Mutational analysis of a nanobody designed against a WGR domain-containing protein

The target is a WGR domain-containing protein from Streptosporangiaceae.

Target sequence, possibly a single domain of the protein: MVRAIGWELHYRDASANSNKVYRVIVTHRLLITNYAKYGALGQFQFQALPSLAQVRDRAVRITTEKERKGYRASRPVTEFEIALDDYSEVCDGDQGVQRHVRQRILDNLLAAAPELTHD

Starting nanobody (VHH), numbered sequentially along the chain: QVQLVESGGSLVQPGGSLRLSCAASGRTSDIKTAGWFRQAPGKEREFVAAINLSGGTTNYADSAKGRFTLSRDNTKNTVYLQMNSLKPDDTAVYYCAASRLLTLWTSEILVDYWGQGTQVTVSS

A model of the two together, with the target as the first chain:
Amino acid sequence: MVRAIGWELHYRDASANSNKVYRVIVTHRLLITNYAKYGALGQFQFQALPSLAQVRDRAVRITTEKERKGYRASRPVTEFEIALDDYSEVCDGDQGVQRHVRQRILDNLLAAAPELTHD
Amino acid sequence: QVQLVESGGSLVQPGGSLRLSCAASGRTSDIKTAGWFRQAPGKEREFVAAINLSGGTTNYADSAKGRFTLSRDNTKNTVYLQMNSLKPDDTAVYYCAASRLLTLWTSEILVDYWGQGTQVTVSS
């Protein structure tokens, strides 16, 4: 198992029919981001970086940018695990990662982190 | 560029109370969230509580809920941890932590600045 830290930001604007989430997942060498309509699998990006410090710095920068745009945390920062086989597949491919591997990674985060009930 | 200085750690009896302070100096306008971690001997450092300095929203570890209260005074660039009903299990070095993120954290990886720690000992 590989340790990961993940969080979720939510943007909702009913007047613009906008209800979307942005998720950030930090691992030792891999930054995973997920952008989706609420409840959907959405799109994943996987970025390998030379160190945890660089993964963390990129994740913080992305998160602060989303916060400036009005995203607010909808799930707390949470530690969870990614199966070693799933992590290895993600490290070897960008957009080629199988759908069920992506879904399993997301499910692990969502199972570990309860949804926050207010802003 | 930000310095965090804790104070208030002491020896107290079980059931007692203690207030920790953390004063920030330097480029404090960059700090958006602040809070506390603690580390008992032989254990990993663990999250205690965090506060959003703008809106005052808080998040507490389960072990702190109902006993600890985190508050801030933005005019003094200071956060406070009021600890009530203290137990021997609360014995630890308490570290002030701060971050440039608005999003409340529970993991130390998102902390940008650390204090040097203040010892709290709960013993008969």

Every structure and every effect on binding described here comes from computation, not from experiment.

Round 1. The binder with Ser107Asn and Ile109Val, both in CDR3, is predicted to bind the target more avidly than the starting design. The starting design cannot be placed reliably on the target, so there are no earlier contacts to compare. In the variant, Asn107 lies against target Ile5 and hydrogen-bonds to target Glu79, both on strands, while Val109 contacts target Ile5 and Arg56. An amide suits a carboxylate and valine suits a nonpolar surface, but this round cannot separate their contributions. Both mutations are carried forward.

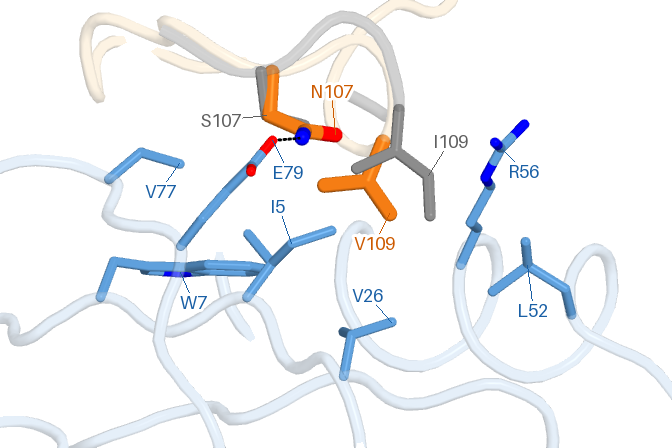
Ser107Asn and Ile109Val near target Ile5, Trp7, Val26, Arg56 and Glu79, with old side chains in gray, new ones in orange and target residues in blue. Here and below, any dashes link polar atoms that lie close in one sampled model; some don't hold up in repeat predictions, and the text doesn't count them.

Round 2. Predicted affinity after Leu101Thr, in CDR3, stands above that of the best design so far. Leu101 rests on Val60, Thr63, Thr64 and Glu67 of a target helix, and threonine keeps all of these except Glu67. Elsewhere, binder Arg100 gains a salt bridge to target Asp57, binder Leu110 reaches target Val60, and binder Val109 exchanges target Arg56 for Trp7. The shorter side chain may let the whole loop settle more favorably against the helix. Thr101 is kept.

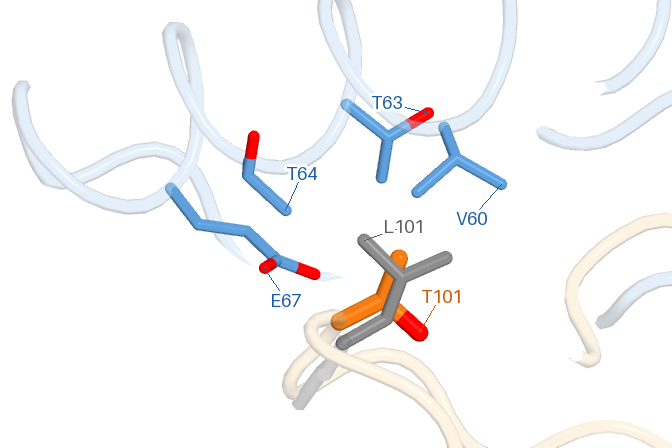
Leu101Thr with target Val60, Thr63, Thr64 and Glu67.

Round 3. The CDR3 variant Leu102Arg looks, as modelled, like neither a better nor a worse binder than the best design so far. Either residue lies against target Glu67 and hydrogen-bonds to it through the binder backbone. Arginine adds contact with target Arg72, but this brings like charges together, which may cancel any benefit. Binder Thr101 also loses target Val60. Leu102 stays.

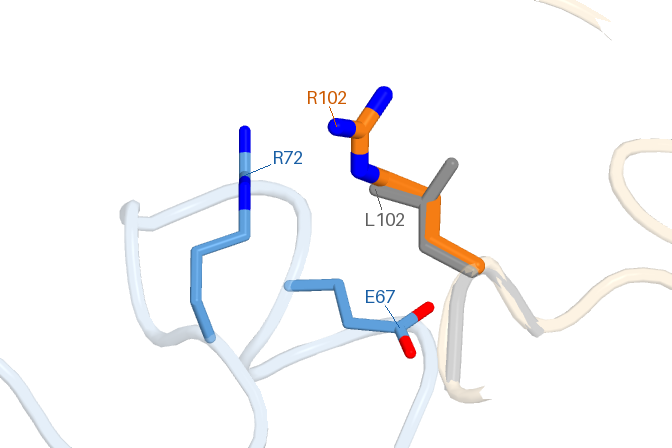
Leu102Arg with target Glu67 and Arg72.

Round 4. Under the CDR3 mutations Thr101Trp and Asp112Trp, computed affinity for the target falls sharply. Beforehand, Thr101 sits on target Val60, Thr63 and Thr64, and Asp112 only grazes Val60. The variant has no dependable binding geometry. A bulky indole may not fit against the helix, although the loss cannot be assigned to either tryptophan alone. Both are discarded.

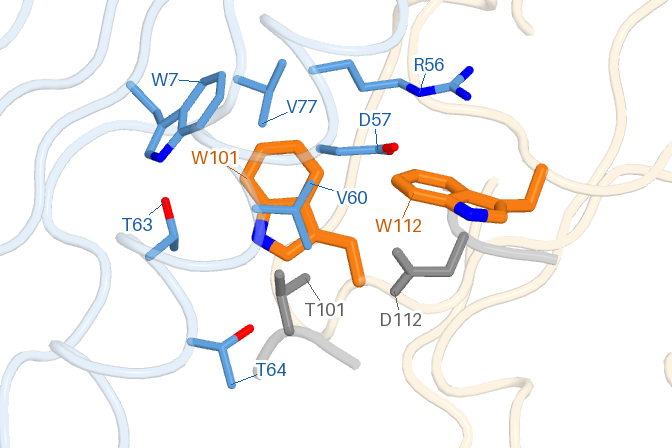
Thr101Trp and Asp112Trp with target residues including Asp57, Val60, Thr63 and Thr64.

Round 5. If the binder carries Val109Asn, it is expected to bind far less strongly than the best design so far. Val109 occupies a hydrophobic patch formed by the target strand residues Ile5, Trp7 and Val26. With asparagine, the binder no longer has a well-defined position on the target. The likely reason is that a polar amide must shed water to enter this patch and finds little to replace it. Val109 is retained.

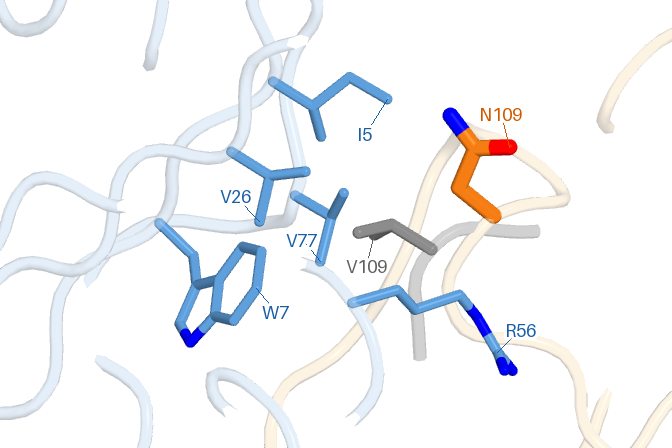
Val109Asn with target Ile5, Trp7, Val26, Arg56 and Val77.

Round 6. The binder with Thr106Asn, in CDR3, is predicted to bind more avidly than the best design so far. Thr106 hydrogen-bonds to the backbone of Val77, in a target loop, whereas Asn106 only brushes that residue in this model. The contacts do not explain the gain. Asn106 is carried forward.

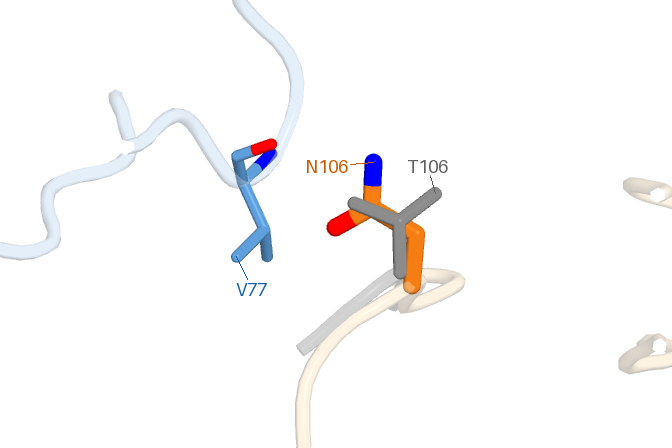
Thr106Asn with target Val77.

Round 7. Modelled affinity after Asn106Val and Val109Leu stands far below that of the best design so far. The light contact of Asn106 with target Val77 and the packing of Val109 on target Ile5, Trp7, Val26 and Arg56 give way to a complex that cannot be modelled with confidence. Leucine may be the wrong shape for the patch, position 106 may need a polar group, or both. Neither mutation is kept.

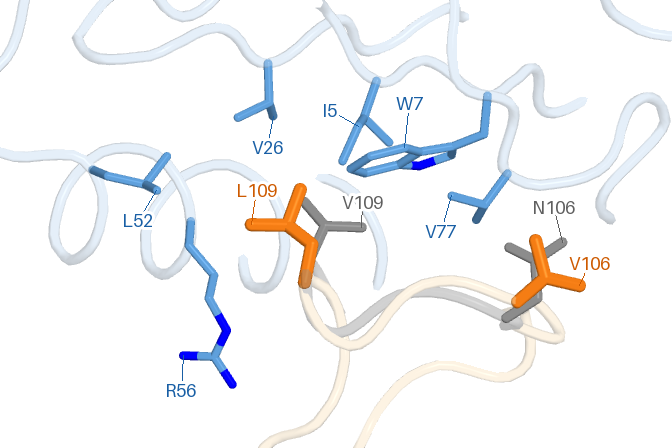
Asn106Val and Val109Leu with target residues including Ile5, Trp7, Val26, Arg56 and Val77.

Round 8. The Thr101Leu variant looks, by prediction, like a much worse binder than the best design so far. Thr101 here contacts target Thr63 and Thr64, and the restored leucine adds Val60 and Glu67. However, binder Arg100 loses its salt bridge to target Asp57, and binder Leu110 loses target Val60. This mirrors round 2 and suggests that leucine makes its extra contacts at the expense of the rest of the loop. Thr101 stays.

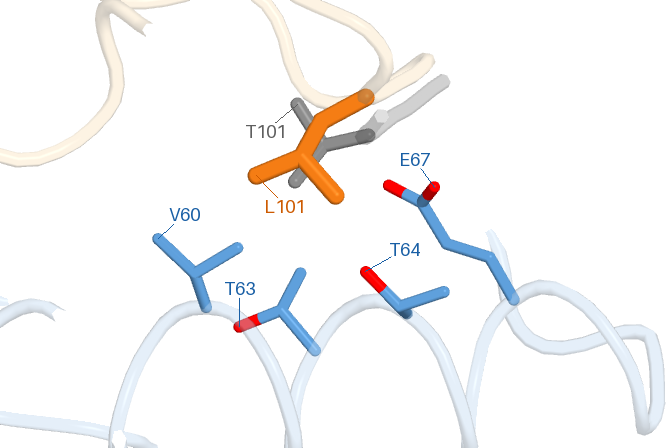
Thr101Leu with target Val60, Thr63, Thr64 and Glu67.

Round 9. Under Val109Phe, predicted affinity for the target drops steeply. Like valine, phenylalanine contacts target Ile5, Trp7, Val26 and Arg56. The binder backbone at 109 and 110 gains hydrogen bonds to Arg56, and binder Thr103 reaches Trp7. Against this, binder Arg100 loses its salt bridge to target Asp57 and approaches the like-charged Arg56, while binder Thr101 and Leu110 lose target Thr64 and Val60, respectively. The large ring appears to fit only by shifting the loop on the helix. The mutation is discarded.

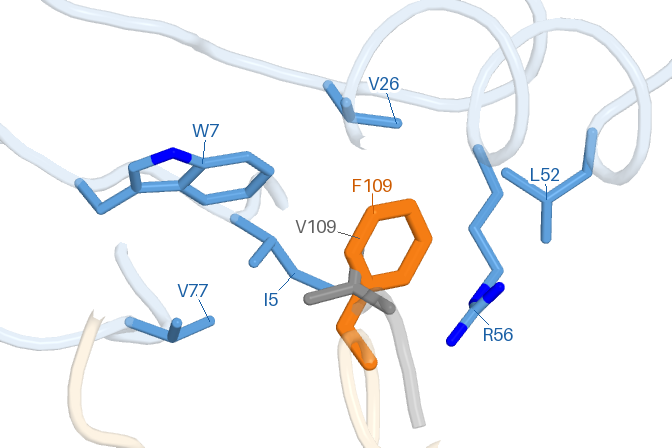
Val109Phe with target residues including Ile5, Trp7, Val26 and Arg56.

Round 10. If the binder carries Leu102Lys and Val109Gly, it is expected to bind far less strongly than the best design so far. Lys102 preserves leucine's packing and backbone hydrogen bond with target Glu67. Gly109, lacking a side chain, gives up target Ile5 and Val26 and only skims Trp7 and Arg56. Binder Asn107 loses its hydrogen bond to target Glu79, and binder Leu110 loses target Val60. A new salt bridge from binder Glu108 to Arg56 and closer packing of binder Asp112 on Val60 do not compensate. The emptied hydrophobic patch is the likelier cause, although the mutations are not tested separately. Neither is kept.

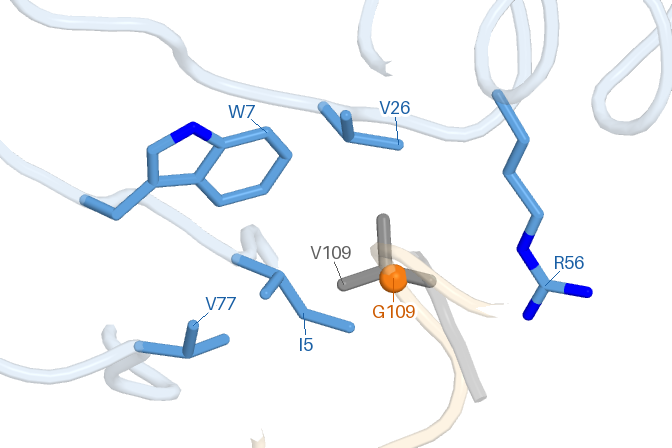
Val109Gly with target Ile5, Trp7, Val26, Arg56 and Val77.

Round 11. The binder with Leu102Tyr and Asn107Leu is predicted to bind much less avidly than the best design so far. Tyr102 engages target Glu67 as leucine does. Leu107 trades the hydrogen bond to target Glu79 for nonpolar contact with target Ile5 and Val77. Leaving that carboxylate without its polar partner may be costly, but a penalty from the tyrosine cannot be excluded. Both mutations are discarded.

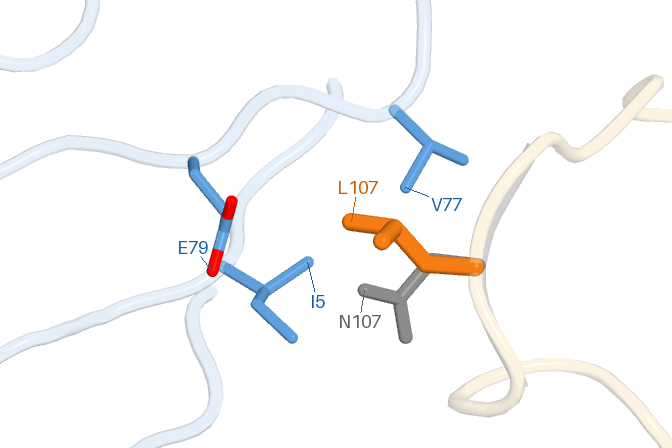
Asn107Leu with target Ile5, Val77 and Glu79.

Round 12. Computed affinity after Asn106Ile stands far below that of the best design so far. Both side chains make only marginal contact with target Val77, and the differences lie elsewhere. Binder Leu110 gains Val77, binder Arg100 loses its salt bridge to target Asp57, and binder Thr101 loses target Thr64. A hydrophobic residue at 106 may rearrange the loop and loosen its hold on the helix, which would also be consistent with round 7. Asn106 stays.

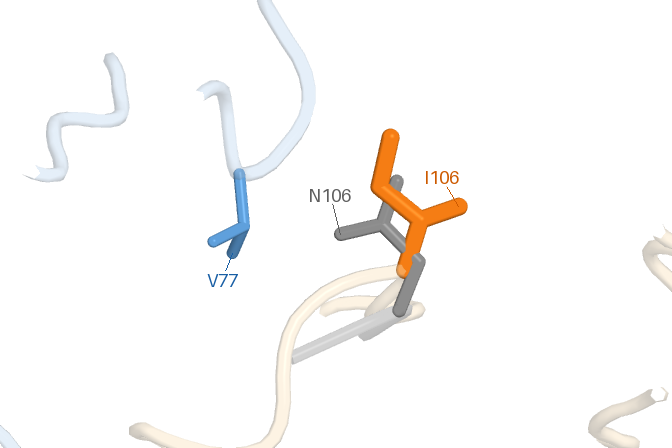
Asn106Ile with target Val77.

Round 13. The CDR2 variant Gly55Asp looks, as modelled, about as good a binder as the best design so far. Neither glycine nor aspartate makes persistent contact with the target, so the added charge probably has little to act on. Gly55 is retained.

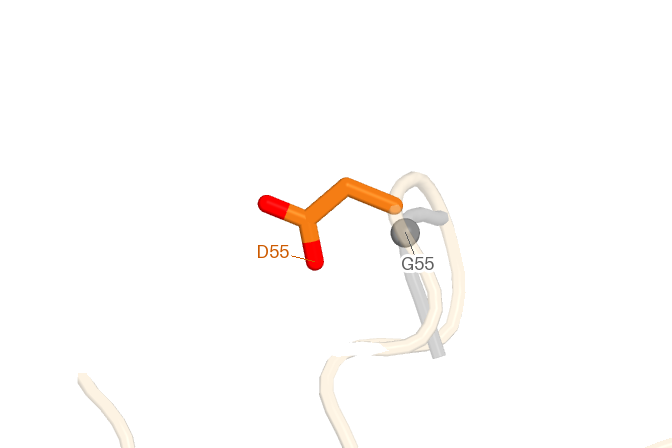
Gly55Asp, with no target residue near enough to be drawn.

Round 14. Under Asp112Ser, predicted affinity for the target goes up. Aspartate and serine each just graze target Val60, so direct contacts do not account for the change. One possibility is that a small neutral side chain is easier than a carboxylate to accommodate at the edge of a nonpolar contact. Ser112 is carried forward.

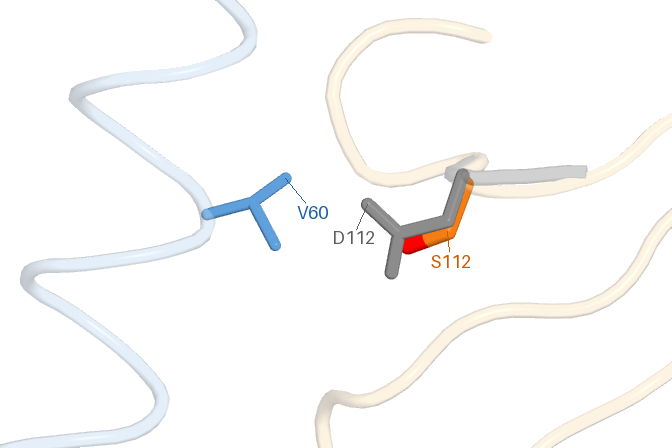
Asp112Ser with target Val60.

Round 15. If the binder carries Thr101Ser, it is expected to bind less strongly than the best design so far. Serine forms a hydrogen bond to target Glu67 but gives up threonine's packing on target Val60, Thr63 and Thr64. Binder Asn107 gains contact with target Ile5, without making up the difference. Threonine's methyl group seems to supply useful contact with the helix while avoiding the bulk of leucine. Thr101 stays.

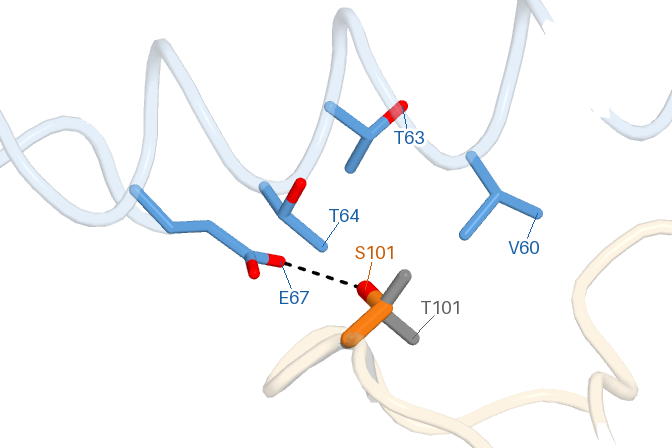
Thr101Ser with target Val60, Thr63, Thr64 and Glu67.

Round 16. The binder with Asn107Ser is predicted to bind about as avidly as the best design so far. The restored serine lacks the hydrogen bond to target Glu79 and only lightly touches target Ile5 and Val77, so that bond appears dispensable when the residue remains small and polar. This points to Ile109Val as the main source of the gain in round 1, although the surrounding loop has since changed. Asn107 is retained.

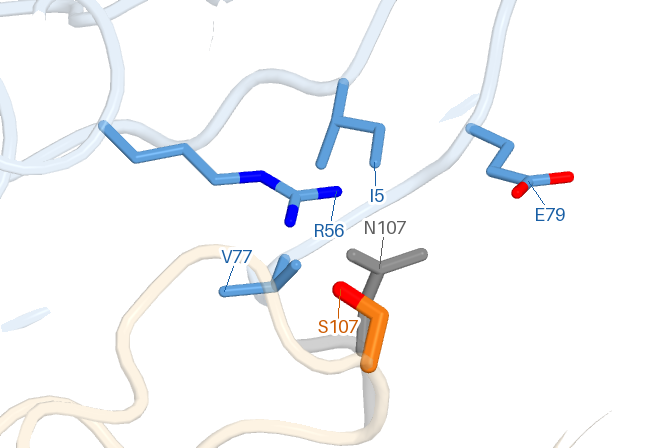
Asn107Ser with target Ile5, Arg56, Val77 and Glu79.

The best design overall is that of round 14, which carries Leu101Thr, Thr106Asn, Ser107Asn, Ile109Val and Asp112Ser. It is predicted to bind far better than the starting design, and its interface is modelled with confidence.

Final sequence: QVQLVESGGSLVQPGGSLRLSCAASGRTSDIKTAGWFRQAPGKEREFVAAINLSGGTTNYADSAKGRFTLSRDNTKNTVYLQMNSLKPDDTAVYYCAASRTLTLWNNEVLVSYWGQGTQVTVSS

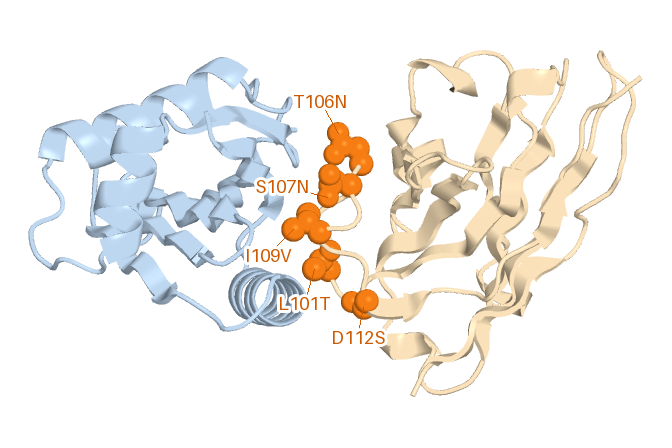
The final complex, with the target in pale blue, the binder in pale orange and the side chains that differ from the starting design as orange spheres.

The predictions favor a binder whose CDR3 spans the target's hydrophobic strand patch and the neighboring helix, with side chains closely matched in size. Binder position 109 does best with valine against target Ile5, Trp7 and Val26, supported by binder Leu110 on target Trp7 and Val60. Position 101 does best with threonine against target Val60, Thr63 and Thr64, where leucine appears too large and serine too small. The binder backbone at 102 and 103 hydrogen-bonds to target Glu67, as does the side chain of Thr103, which also rests on target Ala73. Small polar residues are favored nearby: asparagine at 106, which hydrogen-bonds to the target Val77 backbone in the final model, asparagine or serine at 107, and serine at 112.

The predictions argue against asparagine or phenylalanine at binder position 109 and isoleucine at 106. Glycine or leucine at 109, valine at 106, leucine at 107, lysine or tyrosine at 102, and tryptophan at 101 or 112 also occur in much weaker predicted binders, but only within paired mutations, so their individual effects are uncertain. Extra contacts at a single position are not favored when they cost the rest of the loop its fit against the helix.